Mutating a minibinder against a Nonomuraea luciferase-like protein

The target was a luciferase-like domain-containing protein from Nonomuraea, possibly just one domain of it. Its site comprised an exposed strand edge, nearby loops and a largely hydrophobic patch on the C-terminal helix. All structures and binding effects described here were computed, not measured.

Target sequence: MLQLAAERACGAHPLGMPVKHTHRARSLLGPQALLAVTQLVVLDSSRARAAELARAYAAAALPNRLALLRDLGFDDATSLSDRPVDALVATGGPEDIARRVELHLDAGADHVSLHVLTATPDEPPLRQWHELAAQLL

Starting binder, 73 residues: MKYVYQMFLFPPEYTKNLVKQLRKKKGLDVDYLESKDRFIIFVMMVSDDDDDDDDDDTESLVSFVFSAYLKVQ

Predicted complex (target, then binder):
């Protein structure tokens, strides 16, 4: 009992990591530790707007993640090509985001939280939250 | 002025006790929606952004929420 509670208390909270990282994190943590992941989201029907926001975030995050992304098979990460950007940021409609949530759960996450990226980060993403909740409830 | 905000997906058994604990923190706005299979928590607070970056603020908020989750277990 105490060991299970201690293992849960010593869990991990990865932020903005690929689904493949979730699978690796579960393997390294073992079956008992809390694994709570944060998925970055752009909810936008325009592929061009979504890609622009996702690339802006990826460019800022990339220096801290290069070795990890290469180890996960993203050899082209420094180019900000679609493959590594799509691995870090889920884009599209609510159904696309729900699929990404299920991928993290299937990879071994206990919990998924969403951080919605928008063009106006000074404002809370209330519209996006309601659209996502309609899909995910 | 900047918002720090996050959306959390929980199973339904984490409902009112977790929200009650989170609402004890001054300056934190907490709302939720619930179905048979899911409990979604929306959290936001105003941040003074003269000394923090967005990833650090998000990680601090996530850590606070999961600390509260562990306490209501």
């Amino acid at each position: 009992m105490l060991q299970l509670a201690a293992e849960r208390a010593c869990g991990a909270h990865p932020l903005g990591m690929p689904v493949k990282h979730t699978h690796r994190a579960r393997s390294l943590l073992g079956p008992q530790a809390l694994l709570a992941v944060t998925q970055l989201v752009v909810l936008d029907s325009s592929r061009a707007r979504a890609a622009e926001l996702a690339r802006a975030y990826a460019a800022a995050a990339l220096p801290n993640r290069l070795a990890l992304l290469r180890d996960l098979g993203f050899d082209d990460a420094t180019s900000l090509s679609d493959r590594p950007v799509d691995a870090l940021v889920a884009t599209g409609g609510p159904e696309d985001i729900a699929r990404r949530v299920e991928l993290h759960l299937d990879a071994g996450a206990d919990h998924v939280s969403l951080h919605v990226l928008t063009a106006t980060p000074d404002e809370p993403p209330l519209r996006q939250w309601h659209e996502l909740a309609a899909q995910l409830l | 002025m900047k918002y720090v905000y996050q959306m959390f997906l929980f199973p339904p058994e984490y409902t009112k006790n977790l929200v009650k604990q989170l609402r004890k923190k001054k300056g934190l706005d907490v709302d939720y929606l619930e179905s048979k299979d899911r409990f979604i928590i929306f959290v936001m607070m105003v941040s003074d952004d003269d000394d923090d970056d967005d990833d650090d603020d998000t990680e601090s908020l996530v850590s606070f929420v999961f600390s509260a989750y562990l306490k209501v277990q």

In the starting model, the binder's first strand paired with target residues Val112 to His115. Its other strands and a loop approached the target's C-terminal helix and tail, while its second helix lay across target His13, Leu15 and His111. This design served as the initial running best.

F8Y changed a phenylalanine in the binder's first strand that rested against target Ser113. Relative to the running best, it greatly weakened the predicted association. Tyr8 still touched Ser113, but binder Gln6 lost its hydrogen bond to target Thr38. The added hydroxyl may have disturbed this neighboring polar network.

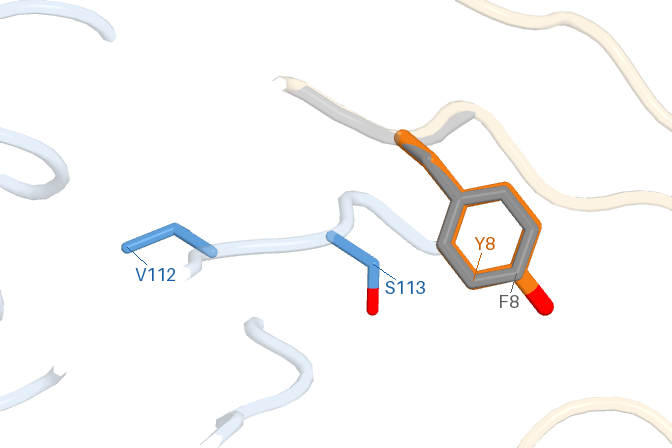
F8Y beside target Val112 and Ser113, with the old side chain gray, the new one orange and target residues blue. In every panel, a dashed line is a polar contact in that particular model; the text goes by what most predictions agree on, which may be fewer bonds.

F66M replaced a ring on the binder's second helix that touched target His13, Ala36 and His111. The computed verdict on this variant was inconsequential, and the running best stayed. Met66 reached the same residues, suggesting that a flexible hydrophobic chain could stand in for the ring.

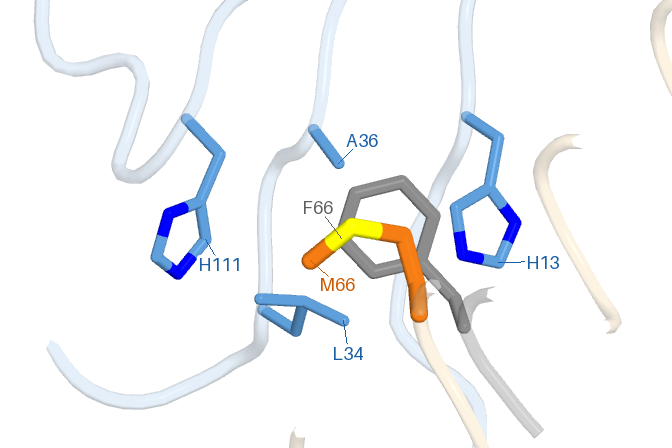
F66M near target His13, Leu34, Ala36 and His111.

E34V/R38V altered binder Glu34, which grazed target Leu137, and binder Arg38, which lay against Leu137 and hydrogen-bonded to the backbone of target Leu136. In brief, the predicted binding was much worse. The valines remained near Leu137, but the hydrogen bond vanished and binder Ile40 lost contact with Leu136. Valine cannot replace arginine's long reach and hydrogen-bond donors, a plausible cause, although the mutations were not separated.

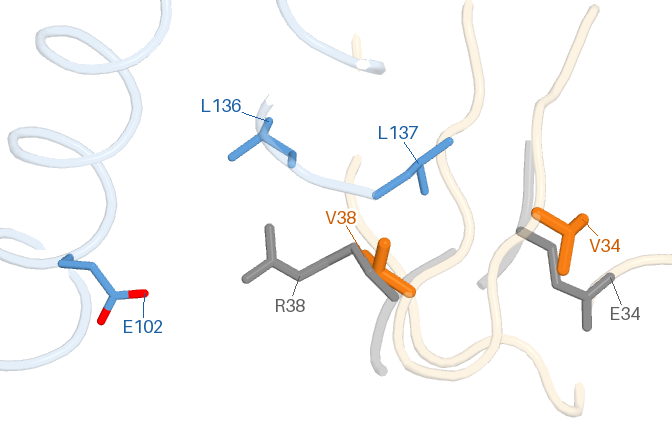
E34V/R38V with target Glu102, Leu136 and Leu137.

F39V/I40A shrank adjacent residues in the binder's third strand. Phe39 had no consistent target contact, while Ile40 touched target Ala133, Leu136 and Leu137. The variant was annotated as affinity-enhancing in the prediction and became the running best. Val39 only brushed Leu137, and Ala40 kept Leu137 alone. Elsewhere, binder Leu9 lost target Val101, and binder Leu33 and Arg38 drew back from Leu137. These thinner contacts did not explain the gain, though reduced crowding was a possibility.

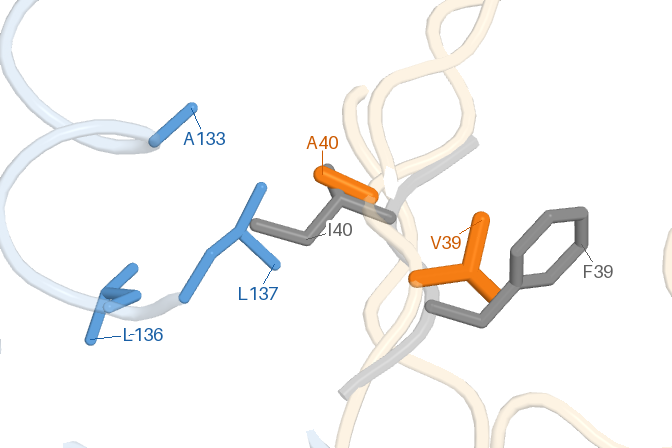
F39V/I40A with target Ala133, Leu136 and Leu137.

Y3L/V43E changed binder Tyr3, which leaned on target Pro124, and binder Val43, a third-strand residue at the fringe of target Trp129. Compared with the running best, the modelled association was much weaker. The variant could not be placed reliably, so its contacts were unknown. Losing a ring against proline, or putting a charge into a hydrophobic strand, could each have been responsible.

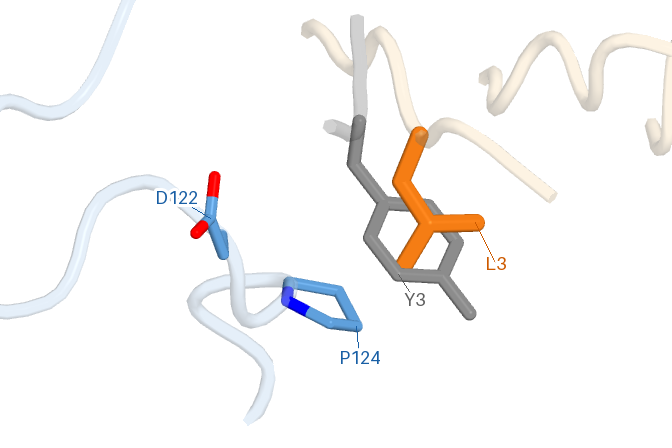
The Y3L mutation of Y3L/V43E, with target Asp122 and Pro124.

S35I/F42E replaced binder Ser35, a loop residue touching target Leu137, and binder Phe42, which sat against target Trp129. The computed verdict was strongly detrimental. Again no dependable binding arrangement emerged. A carboxylate would be a poor substitute for an aromatic ring beside tryptophan, but the bulkier residue in the loop might also have contributed.

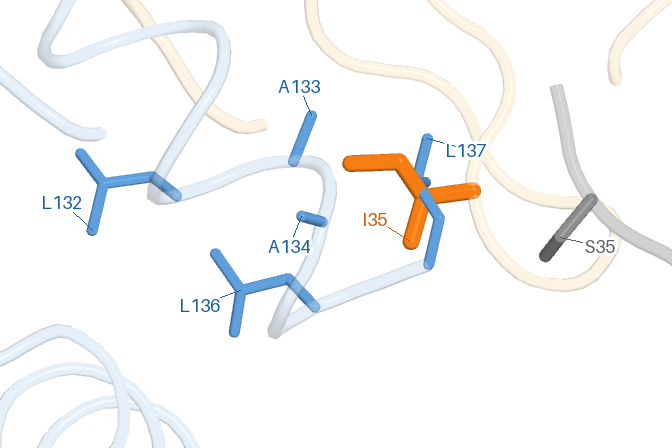
The S35I mutation of S35I/F42E, laid onto the earlier design's pose, near target Leu132, Ala133, Ala134, Leu136 and Leu137.

F66M was then tried on the design carrying F39V/I40A, where binder Phe66 still touched target His13, Ala36 and His111. In a word, the prediction was better, and the mutation was carried forward. Met66 kept Ala36 and His111 but released His13, while binder Leu9 regained target Val101 and binder Arg38 returned to target Leu137. Because the same mutation had been neutral earlier, its value seemed to depend on the background. Methionine may have let the trimmed sheet settle closer.

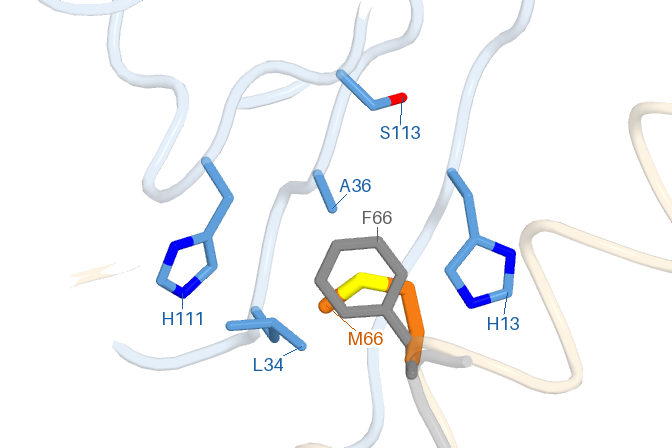
F66M with target His13, Leu34, Ala36, His111 and Ser113.

Y5I/Q6R changed neighbors in the binder's first strand. Tyr5 touched target His115, Pro124, Pro125 and Trp129 and made a backbone hydrogen bond to His115. Gln6 hydrogen-bonded to target Thr38, Ser113 and His115. The variant was classed as sharply lowering predicted affinity. Ile5 retained most of the tyrosine's contacts, but Arg6 hydrogen-bonded only to His115. Binder Met7 lost target Trp129, and binder Leu9 lost target Val101 and its backbone pairing with Val112, bonding to His111 instead. The mutations together appeared to distort the strand pairing.

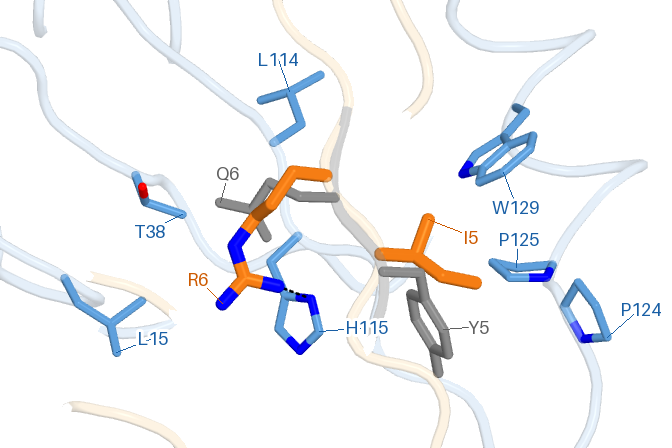
Y5I/Q6R among target Leu15, Thr38, Leu114, His115, Pro124, Pro125 and Trp129.

M7Y/D55W introduced large rings. Binder Met7 paired backbones with target Leu114 and nestled among Leu114, Trp129, Leu132 and Ala133. Binder Asp55, on the second helix, touched target Leu15, hydrogen-bonded to Tyr57 and formed a salt bridge with Arg65. Against the running best, the variant greatly weakened the computed association. Tyr7 added target Leu136 and a hydrogen bond to the Ala133 backbone. Trp55 spread over target Leu15, Leu40, Tyr57, His115 and Leu117 but gave up the polar bonds. Binder Leu9 again lost Val101 and its pairing with Val112, so the added bulk may have pried the strands apart.

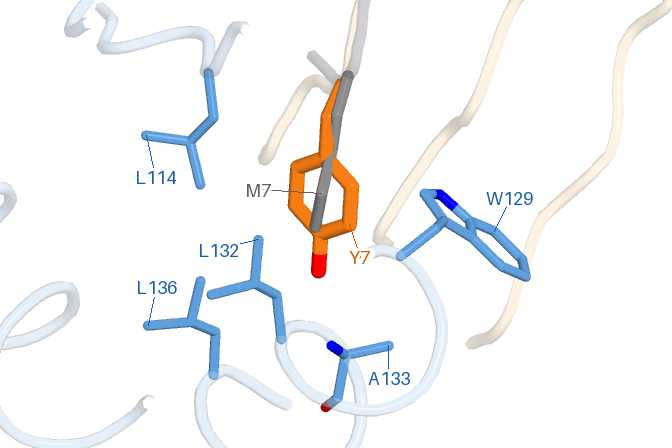
The M7Y mutation of M7Y/D55W, with target Leu114, Trp129, Leu132, Ala133 and Leu136.

Y5W/Q6S returned to binder Tyr5, seated among target His115, Pro124, Pro125 and Trp129, and binder Gln6, bonded to target Thr38, Ser113 and His115. The modelled verdict was heavily detrimental. Trp5 kept the backbone bond to His115, but its ring touched only target Val116 and Pro125. Ser6 scarcely reached the target strand, and binder Leu9 once more lost Val101 and its pairing with Val112. Serine was probably too short for the polar network, and tryptophan may have fitted poorly.

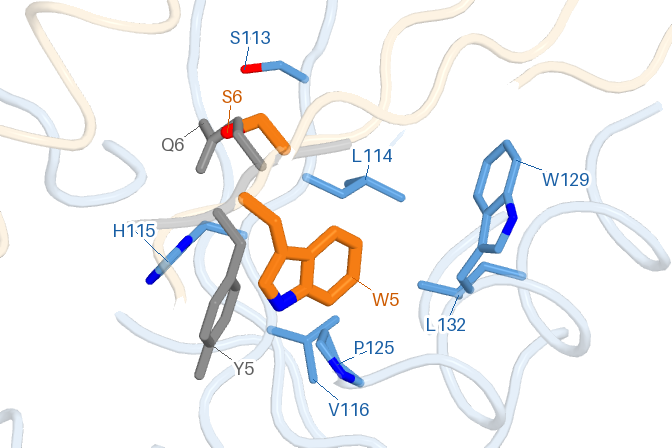
Y5W/Q6S with target Ser113, Leu114, His115, Val116, Pro125, Trp129 and Leu132.

Q6N/M44L shortened binder Gln6, the partner of target Thr38, Ser113 and His115, and replaced binder Met44, which then touched target Pro124 and Trp129. Summed up in a word, the predicted binding was better, and this became the running best. Asn6 hydrogen-bonded to Ser113 and the His115 backbone, while Leu44 kept only Pro124. Binder Tyr5 left Pro124 but gained a hydrogen bond to the target Val116 backbone, and binder Thr58 reached His115. The shorter amide may have drawn the strands together, though Leu44 could share the credit. The bond to Thr38 was evidently dispensable in this setting.

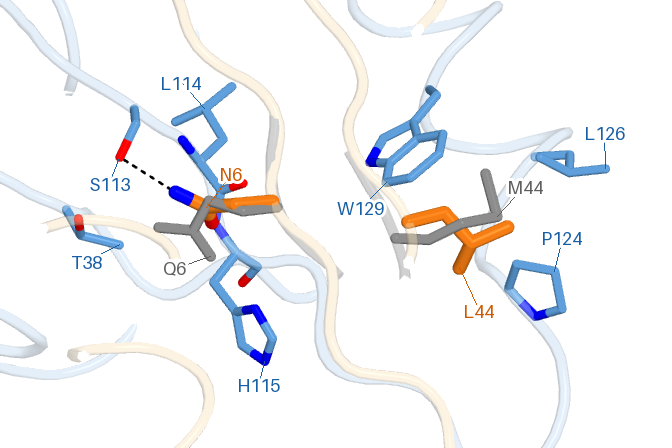
Q6N/M44L with target Thr38, Ser113, Leu114, His115, Pro124, Leu126 and Trp129.

M7I/V62L changed binder Met7, lodged among target Leu114, Trp129, Leu132 and Ala133, and binder Val62, a helix residue against target His13. The variant was annotated as lowering computed affinity. Ile7 kept the backbone pairing but no longer reached Ala133. Leu62 touched target Leu15 instead of His13, and binder Thr58 lost target His115, although binder Ser63 gained a hydrogen bond to His13. A shorter, branched residue may have filled the pocket less well, or the helix may have been displaced.

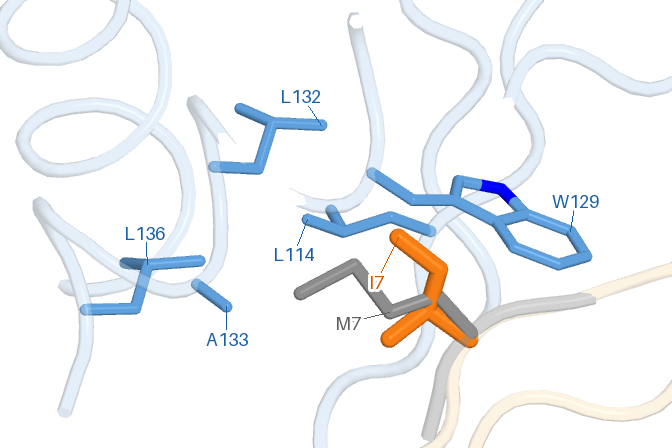
The M7I mutation of M7I/V62L, with target Leu114, Trp129, Leu132, Ala133 and Leu136.

L9E put a charge at binder Leu9, which touched target Val101 and Leu136 and paired backbones with Val112. Relative to the running best, it severely weakened the predicted association. Glu9 abandoned those contacts for a backbone hydrogen bond to target His111, and the binder shifted. Binder Pro11 and Tyr69 lost His111, and binder Arg38 lost the salt bridge it had acquired with target Glu102. Burying a carboxylate in this hydrophobic spot was probably too costly.

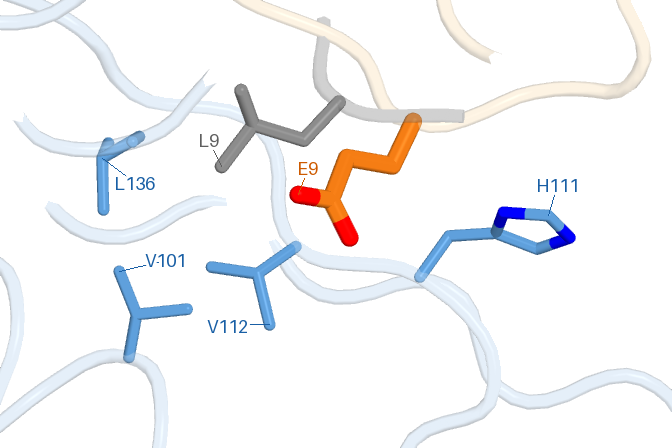
L9E with target Val101, His111, Val112 and Leu136.

T58I changed a threonine on the binder's second helix that touched target Leu15 and His115. The computed verdict was inconsequential, and the mutation was not kept. Ile58 held the same contacts, and binder Asp55 came against Leu15. The position seemed to accept either branched side chain, with no clear reward for extra hydrophobicity.

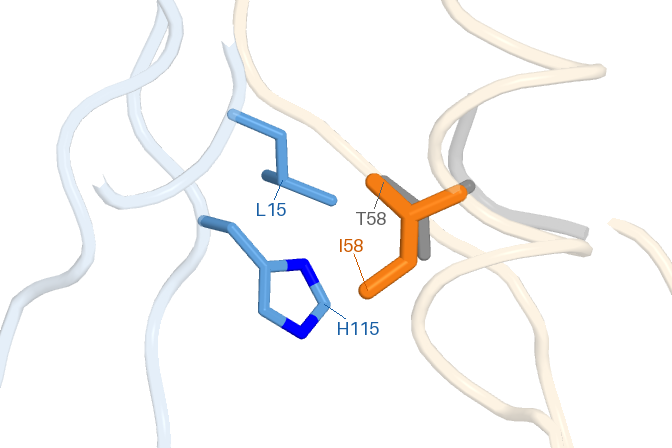
T58I beside target Leu15 and His115.

F8I/F42L removed the rings of binder Phe8, against target Ser113, and binder Phe42, against target Trp129. The one-word summary of the prediction was worse. Both replacements kept their partners, but binder Pro11 lost target His111 and binder Val62 lost target His13, even as binder Asp55 regained its salt bridge with target Arg65. The smaller side chains may have covered the surface less snugly, though their separate effects were unresolved.

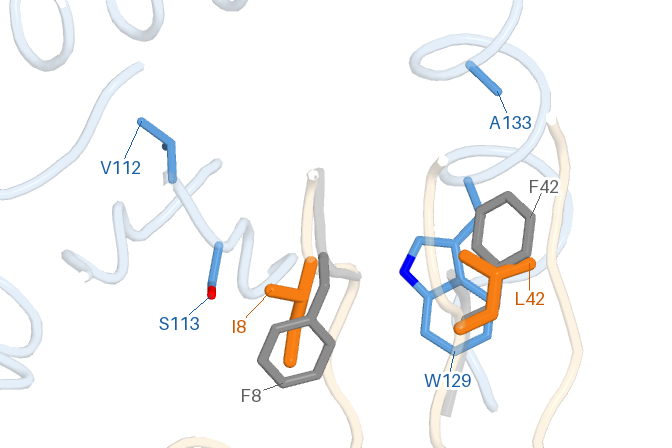
F8I/F42L with target Val112, Ser113, Trp129 and Ala133.

M7I/L33E changed binder Met7, in its pocket of target Leu114, Trp129, Leu132 and Ala133, and binder Leu33, a second-strand residue skimming target His130, Ala133 and Leu137. The variant was marked as strongly lowering predicted affinity. Ile7 kept its backbone pairing but lost side-chain contact with Leu114 and Ala133, while Glu33 stayed peripheral. Binder Asn6 lost its bond to the target His115 backbone, and binder Arg38 left Leu137. Both Ile7 variants fared poorly, hinting that methionine's reach mattered, but Glu33 might also have unsettled the binder's sheet.

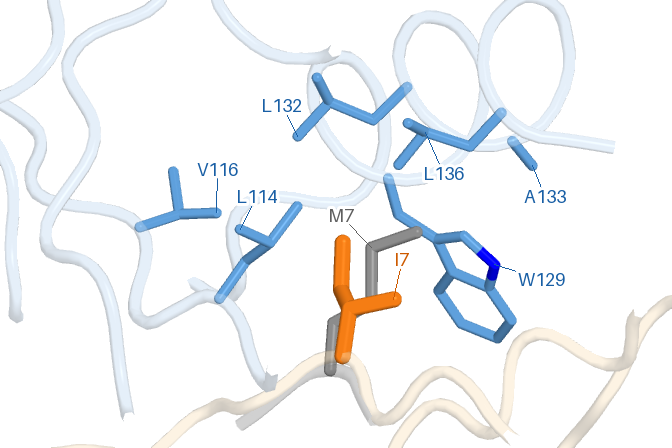
The M7I mutation of M7I/L33E, with target Leu114, Val116, Trp129, Leu132, Ala133 and Leu136.

The best design overall carried Q6N/F39V/I40A/M44L/F66M. It was predicted to bind far better than the starting design, and its interface was modelled with confidence.

Final binder: MKYVYNMFLFPPEYTKNLVKQLRKKKGLDVDYLESKDRVAIFVLMVSDDDDDDDDDDTESLVSFVMSAYLKVQ

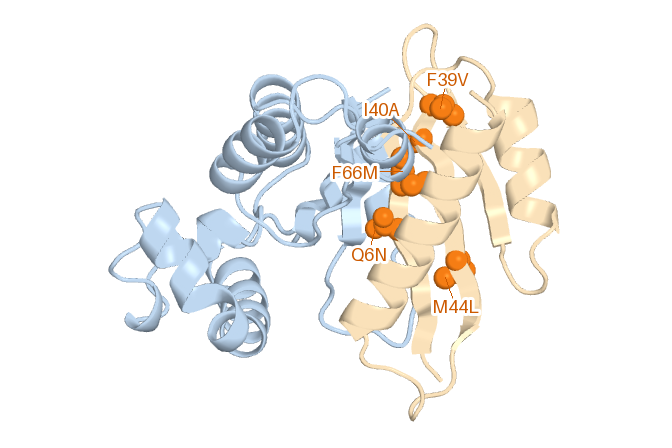
The whole final complex, with the target pale blue, the binder pale orange and side chains that differ from the start as orange spheres.

For this target, the predictions favored a binder whose first strand stayed paired with target Val112 to His115. Binder position 9 called for a hydrophobic residue such as leucine against target Val101 and Leu136. Position 7 appeared to suit a long, unbranched methionine reaching among target Leu114, Trp129, Leu132 and Ala133. The best design also had a short amide at position 6 bonding to target Ser113 and His115, phenylalanine at 8 over Ser113, and tyrosines at 3 and 5 along the target's proline-rich loop.

Around that strand, the predictions favored retaining binder Phe42 against target Trp129 and binder Arg38 by target Glu102 and Leu136, with smaller residues at 39 and 40 and leucine at 44, although all of this evidence came from paired mutations. On the binder's helix, methionine at 66 helped in one background, and position 58 tolerated threonine or isoleucine. The clearest things to avoid were a charge at position 9 and a tyrosine at 8. Variants that put glutamate into other hydrophobic strand positions, or added bulk that accompanied a loss of backbone pairing, were also predicted to bind poorly, even when the new side chains touched more of the target.